Engineer: The target is single-stranded DNA-binding protein from Aerococcus: MNQVACIGRLAVDVEIKEFANGNAVLNNLIAINRRNSQKQEADFIPIVAWNGTARLIAKYLEKGDELGLVGRIQSRRYENKAGHNQTAIEIVISDVTFLRKKVSDADKVMTIQVAKD

The starting design is a 65-residue minibinder: GELTVTTHRALTERNAREILRRYERELRRYAGNRRVVLLIRVQIRLLRRFIAKGDFPPEIVTVRQ

A model of the two together, with the target as the first chain:
């Protein structure tokens, strides 16, 4: 089993990258405050979102916004500029949830479902 | 590539506590699905923190893959 859940804030500017094949990716950091830390310390954990999840994060959230997520831990190997193999650890987001303030009284509580692939 | 987007609004503290009770029932309903249980627990924790702050009204947005 490989599952992680956390609540934190987006730590860098929200940017989305689109590929020719129609895929989209969003890379960011989630800042997670350490419980009972007297120094107000945070962990900054790499996160990645794909496609519809990436687009919805980019649509609704900005740097500093709070979100909850469920995902999996993934290692990714890459070659740095010096030609050395490196390993990065990141959370691949499967689910994201957040609170936002209603803008007008006309807004309604609704459930939005997107068709499954 | 599949998404479910769900929104709930807590217009008052009473509505927020009603949504919280709904999430608690959903925990029991989906107890066999760990990903869904984790998501509901995250929703509950966010909503409880919001209720404690008193910043109304929130809109709870959830995006599932």
């Amino acid at each position: 089993m490989n599952q992680v859940a956390c609540i934190g804030r987006l730590a860098v500017d929200v940017e989305i990258k689109e590929f020719a094949n129609g895929n989209a990716v969003l890379n960011n950091l989630i800042a997670i405050n350490r419980r009972n830390s007297q120094k107000q310390e945070a962990d900054f954990i790499p996160i990645v979102a794909w496609n519809g999840t990436a687009r919805l994060i980019a649509k609704y959230l900005e740097k500093g916004d709070e979100l909850g997520l469920v995902g999996r831990i993934q290692s990714r190997r890459y070659e740095n500029k010096a030609g050395h193999n490196q390993t990065a650890i990141e959370i691949v987001i499967s689910d994201v949830t957040f609170l936002r303030k209603k803008v007008s009284d006309a807004d309604k509580v609704m459930t939005i479902q997107v068709a499954k692939d | 590539g599949e998404l479910t987007v769900t929104t709930h609004r807590a217009l008052t503290e009473r509505n927020a506590r009603e949504i919280l009770r709904r999430y608690e029932r959903e925990l029991r309903r989906y107890a066999g699905n760990r990903r869904v249980v984790l998501l509901i627990r995250v929703q509950i924790r966010l909503l409880r923190r919001f209720i404690a702050k008193g910043d109304f009204p929130p809109e709870i947005v959830t995006v599932r893959q």

How does it sit?

Analyst: Its second strand pairs with target residues Ser94 to Arg100, and its second helix lies across target Ala5, Ile7 and Val70. All structures and outcomes here are computed predictions, not measurements. Each mutant of the binder is compared with the template, the best design so far.

Engineer: Consider binder Leu3Tyr + Val61Ala. Leu3 touches target Gly52, and Val61 rests against target Phe98 and Arg100. Does this raise, lower or preserve binding?

Analyst: It lowers predicted binding sharply, leaving no reliable pose. Either the larger tyrosine or the smaller alanine could disturb packing.

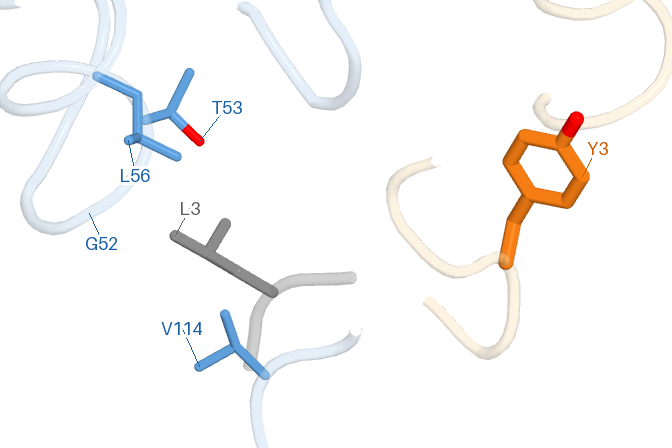
Leu3Tyr overlaid on the template's pose near target Gly52 and Leu56, with the old side chain gray, the new orange and target residues blue. Throughout, dashed lines are the polar contacts of just the one model drawn; the text counts only contacts that most of the models share.

Engineer: How does Arg45Ser, at a contact with target Ile7, alter recognition?

Analyst: Predicted recognition is about unchanged. Serine only grazes Ile7, so the long arginine seems dispensable. The starting design remains the template.

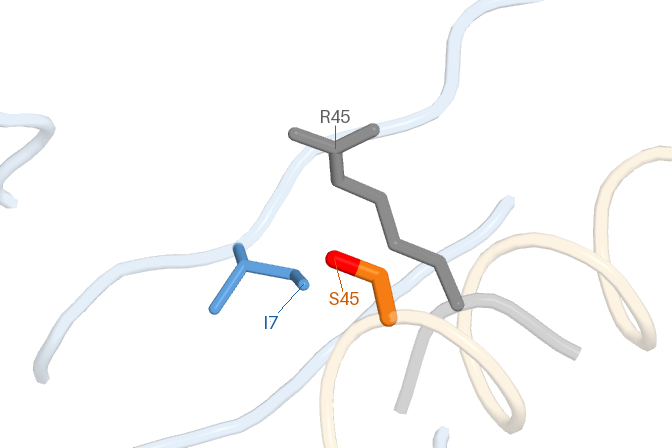
Arg45Ser beside target Ile7.

Engineer: Is Glu2Leu + Arg64Ile a downgrade? Glu2 forms a salt bridge with target Lys116, and Arg64 touches target Asp95.

Analyst: Yes, a predicted downgrade, with uncertain placement. Removing charges near oppositely charged partners may be the cost.

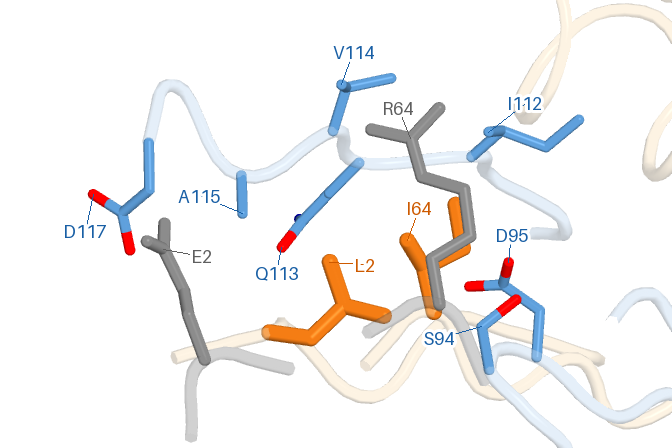
Glu2Leu + Arg64Ile with target Ser94, Asp95, Gln113 and Asp117.

Engineer: Consider Leu3Ala, shortening the side chain on target Gly52. What happens to binding?

Analyst: It is predicted to fall steeply, and no dependable pose emerges. Alanine probably supplies too little nonpolar surface.

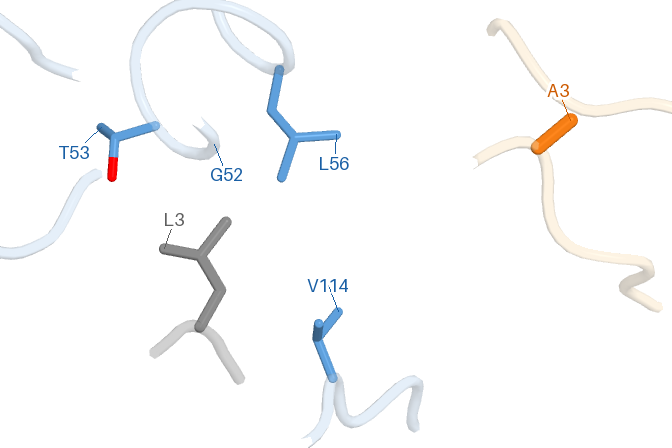
Leu3Ala overlaid on the template's pose near target Gly52 and Leu56.

Engineer: How does Leu3Asn, at that same contact, alter recognition?

Analyst: Modelled recognition worsens greatly, again without a settled pose. Asparagine is near leucine's size but polar, suggesting that hydrophobicity matters here as well as size.

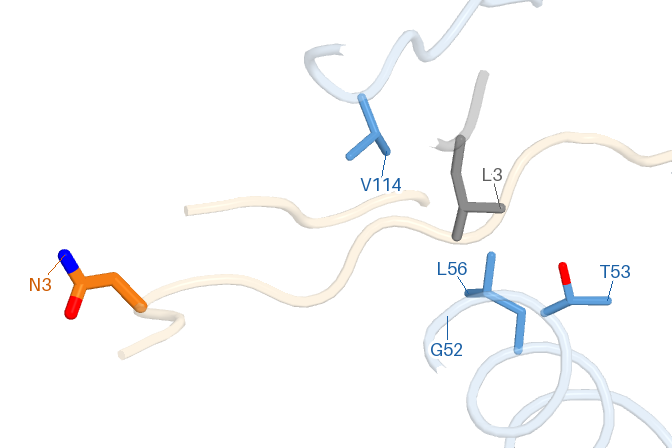
Leu3Asn overlaid on the template's pose near target Gly52 and Thr53.

Engineer: Is Arg34Ala + Leu46Phe a step down? Arg34 touches target Met1, while Leu46 meets target Ile7, Glu66 and Thr97.

Analyst: Yes, in the prediction, and the pose is doubtful. The rigid ring may fit poorly, or alanine may give up useful contact.

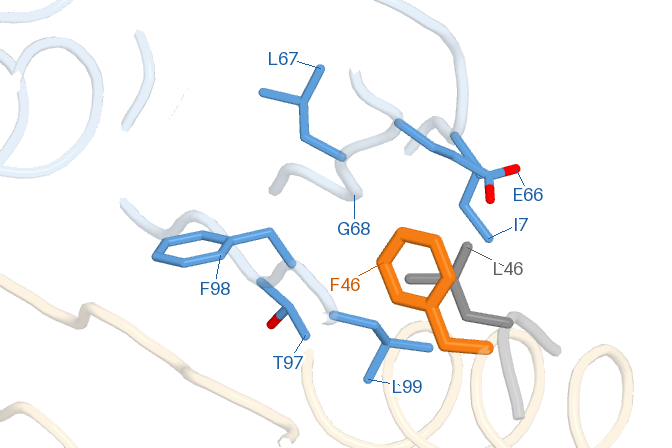
Leu46Phe among target Ile7, Glu66 and Thr97.

Engineer: Consider Gly1Ser + Val5Ile. Gly1 has no steady partner, and Val5 touches target Ile112. Does binding rise, fall or hold?

Analyst: It is expected to fall. Ser1 stays free and Ile5 meets target Leu56 instead, which does not explain the loss.

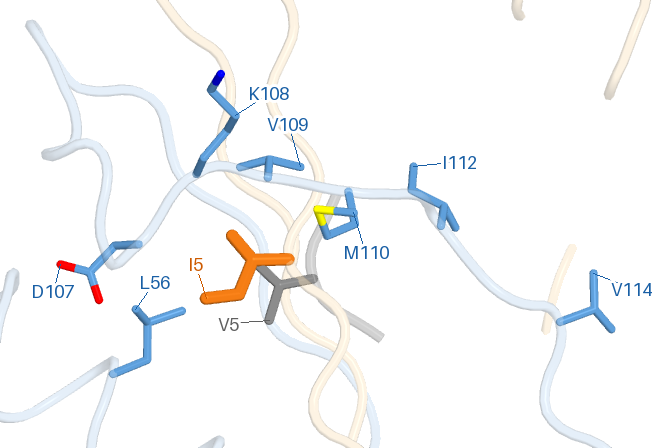
Val5Ile near target Leu56 and Ile112.

Engineer: How does Leu46Phe + Glu59Tyr affect recognition? Leu46 lies against target Ile7, Glu66 and Thr97, and Glu59 has a salt bridge and a backbone hydrogen bond with target Arg100.

Analyst: Predicted recognition worsens, and the new contacts are uncertain. Tyrosine cannot keep the salt bridge. Both mutants carrying Phe46 fare worse, which casts suspicion on the ring, though neither isolates it.

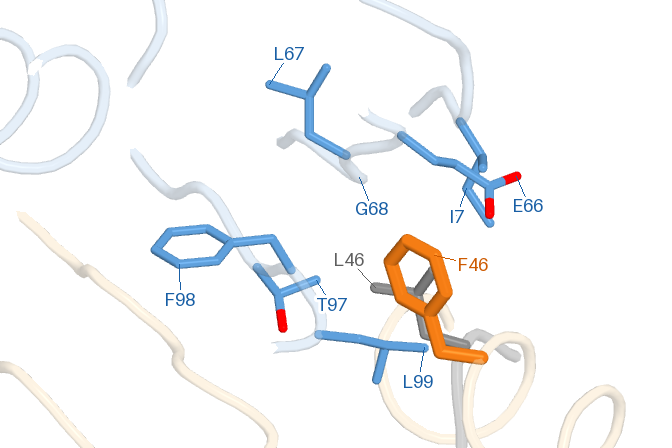
Leu46Phe near target Ile7, Glu66, Thr97 and Leu99.

Engineer: Should Leu38Tyr count as a downgrade? Leu38 reaches from the second helix to target Gln3, Ala5 and Val70.

Analyst: Yes, a large one by prediction, with no trustworthy pose. This small, mostly nonpolar patch probably cannot accommodate a bulky ring with a hydroxyl tip.

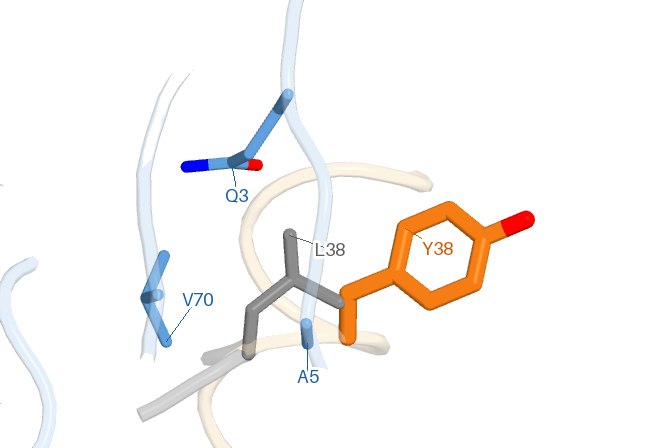
Leu38Tyr beside target Gln3, Ala5 and Val70.

Engineer: Consider Val5Pro, at the contact with target Ile112. Does it raise, lower or preserve binding?

Analyst: It lowers computed binding, with no clear placement. Proline lacks a backbone NH and may distort the binder's first strand.

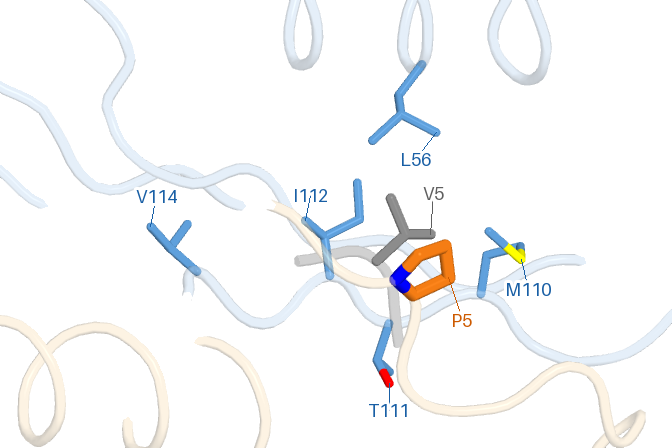
Val5Pro near target Leu56, Met110 and Ile112.

Engineer: How does Leu38Thr + Gln65Asn alter recognition? Leu38 covers target Gln3, Ala5 and Val70, and the binder's terminal Gln65 makes backbone hydrogen bonds with target Ser94 and Asp95.

Analyst: Modelled recognition is far worse, and the pose is unresolved. Threonine is shorter, more polar and less suited to a helix than leucine, so it is a plausible cause, but Asn65 may contribute.

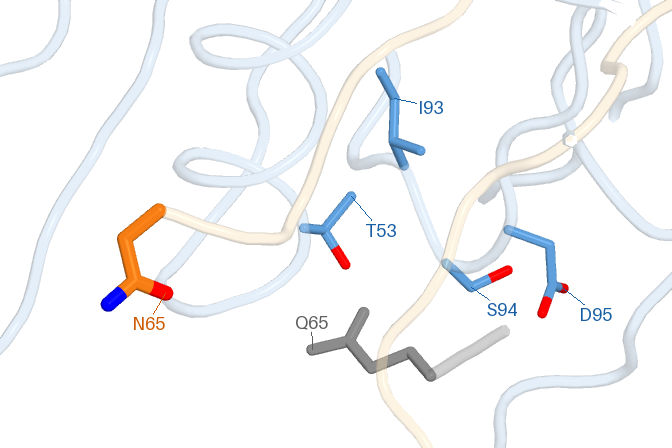
Gln65Asn overlaid on the template's pose near target Ser94 and Asp95.

Engineer: Is Arg34Leu + Arg45Glu a step down? These helix arginines touch target Met1 and Ile7, respectively.

Analyst: No, it is a predicted upgrade and becomes the template. Leu34 touches target Gln3 as well as Met1, while Glu45 stays on Ile7. Broader packing or less positive charge on the helix could help; their shares cannot be separated.

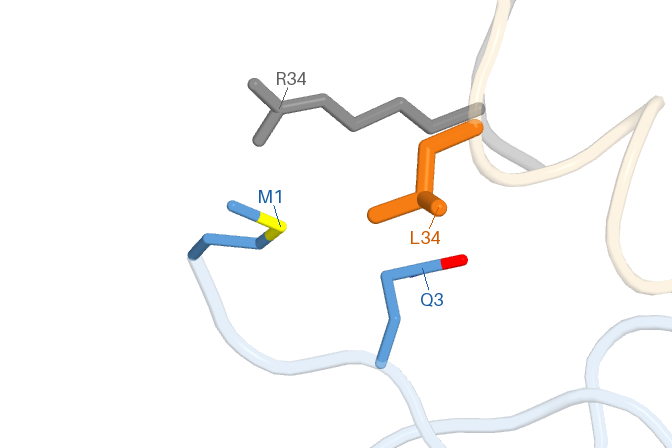
Arg34Leu beside target Met1 and Gln3.

Engineer: Consider Gln43Leu + Lys53Ser, in the same helix. Gln43 touches target Thr97, and Lys53 sits near the like charge of target Arg9. What happens to binding?

Analyst: It is predicted to drop. Leu43 keeps Thr97 and adds target Ile112, while Ser53 has no steady partner. The binder shifts, gaining contacts along the target's tail but pulling its own Leu3 off target Gly52 and its Pro57 off target Leu99. Those losses may outweigh the gains.

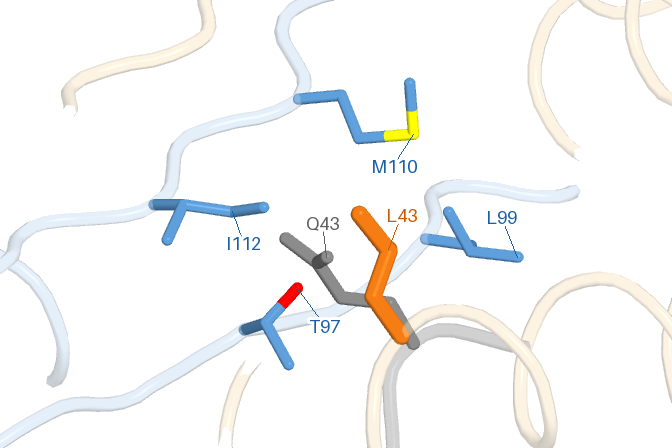
Gln43Leu near target Thr97, Leu99 and Ile112.

Engineer: How does Glu59Lys + Arg64Tyr, in the second strand, change recognition? Glu59 forms the salt bridge with target Arg100, and Arg64 rests on target Asp95.

Analyst: It worsens in the model. Lys59 keeps the backbone hydrogen bond but loses the salt bridge, and Tyr64 meets target Leu56 instead. The pose shifts, again separating binder Leu3 from target Gly52. Poorer charge matching along the strand is a likely cause.

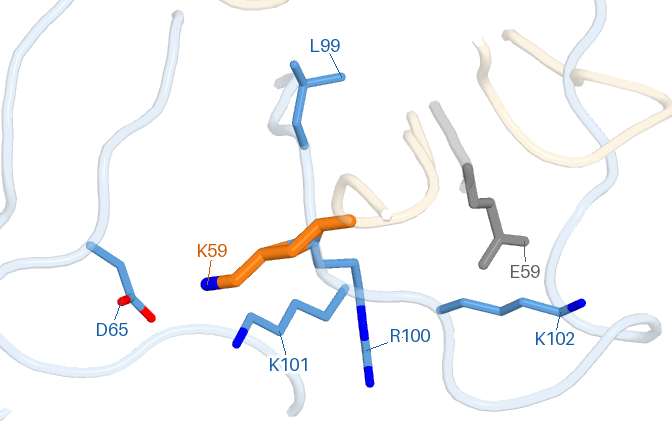
Glu59Lys near target Arg100 and Lys101, with the template overlaid on the mutant's pose.

Engineer: Is Thr7Val + Pro58Asp a downgrade? In the template, Thr7 touches target Met110, and Pro58 lies against target Arg100, Lys101 and Lys102.

Analyst: No, a computed upgrade, and both substitutions carry forward. Val7 only brushes Met110. Asp58 hydrogen-bonds to the backbone of Arg100 and Lys102. Replacing proline frees a backbone NH, and an acid should suit this basic stretch, although Val7 may also play a part.

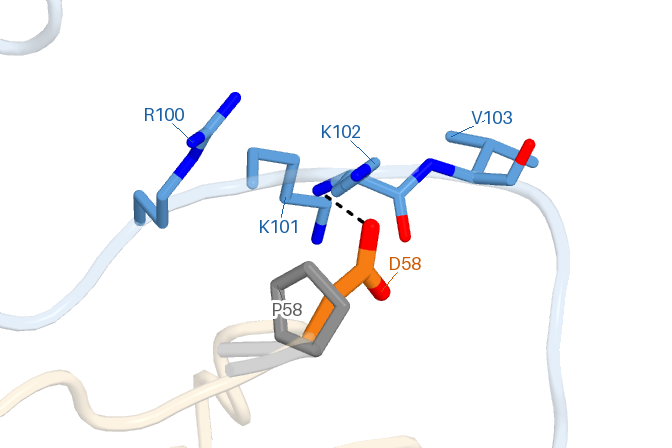
Pro58Asp beside target Arg100, Lys101 and Lys102.

Engineer: Consider Leu46Met + Phe50Arg. Leu46 meets target Ile7, Glu66 and Thr97, and Phe50, a helical turn along, touches target Leu99. Does binding rise, fall or hold?

Analyst: Predicted binding rises, making this the template. Met46 keeps Ile7 and Glu66 and trades Thr97 for target Leu67 and Leu99. Arg50 still touches Leu99, while a few contacts elsewhere disappear. Flexible methionine may follow this surface better than a ring would, but neither substitution is isolated.

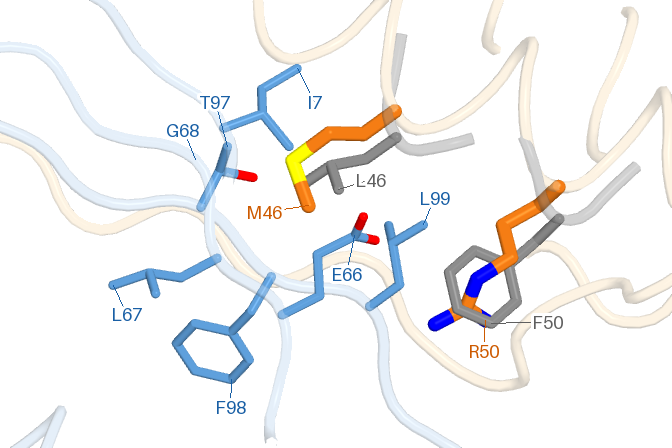
Leu46Met + Phe50Arg among target Ile7, Glu66, Leu67 and Leu99.

Engineer: How does Phe56Ile alter recognition? This loop residue makes a backbone hydrogen bond to target Lys101.

Analyst: Predicted recognition improves, and Ile56 joins the template. The hydrogen bond persists, and binder Arg50 now lies near the like charge of Lys101. These contacts do not account for the gain.

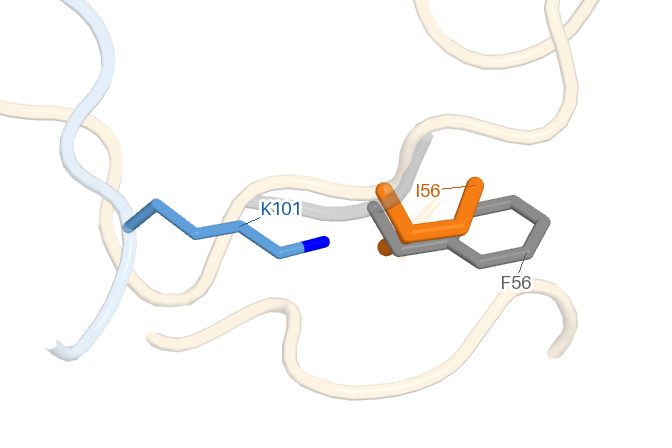
Phe56Ile beside target Lys101.

Engineer: Should Arg50Leu + Ile60Leu count as a downgrade? Both old residues touch target Leu99, with Arg50 also close to target Lys101.

Analyst: Yes, a large predicted downgrade, so the template stands. Both leucines still touch Leu99 and the like-charge pairing is gone, so the contacts offer no explanation. Isoleucine's branched shape may support the strand better, or Arg50 may matter in a less obvious way.

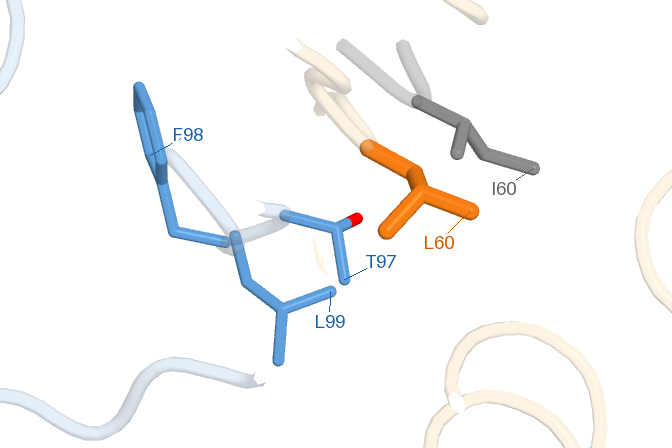
Ile60Leu near target Thr97, Phe98 and Leu99.

Engineer: Which design is best overall?

Analyst: The one carrying Thr7Val + Arg34Leu + Arg45Glu + Leu46Met + Phe50Arg + Phe56Ile + Pro58Asp. It is predicted to be far better than the start, with a confidently modelled interface. Its sequence is: GELTVTVHRALTERNAREILRRYERELRRYAGNLRVVLLIRVQIEMLRRRIAKGDIPDEIVTVRQ

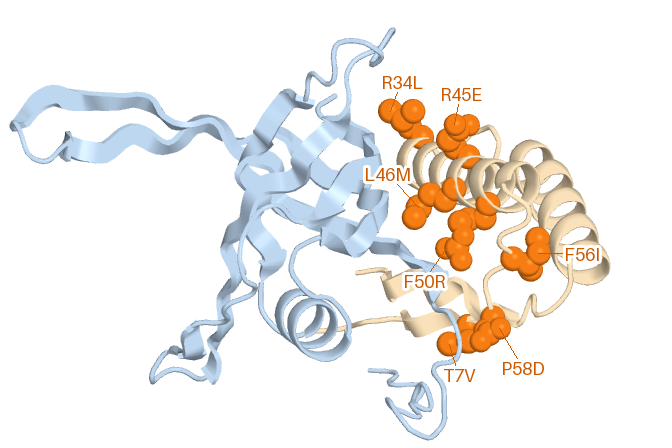
The whole final complex, with the target pale blue, the binder pale orange and side chains that differ from the start as orange spheres.

Engineer: What does this target want from a binder?

Analyst: The predictions favor a binder strand, residues 58 to 64, paired along the target's backbone, with Ile60, Val61 and Val63 supplying nonpolar packing. They favor acidic binder residues at 55, 58 and 59 beside target Arg100 to Lys102, and the best design keeps Arg35 and Arg64 by target Asp95.

Binder Leu3 on target Gly52 and binder Leu38 on target Ala5 and Val70 have the clearest support, since single substitutions at either cause large predicted losses. Ile56 is the only gain isolated on its own; Leu34 with Glu45, Val7 with Asp58, and Met46 with Arg50 are favored as pairs.

The predictions argue against small or polar residues at binder position 3, tyrosine at 38 and proline at 5. Less certainly, because the evidence comes from paired substitutions, they disfavor phenylalanine at 46, losing the acid at 59 or the arginine at 64, and leucines at 50 and 60 together.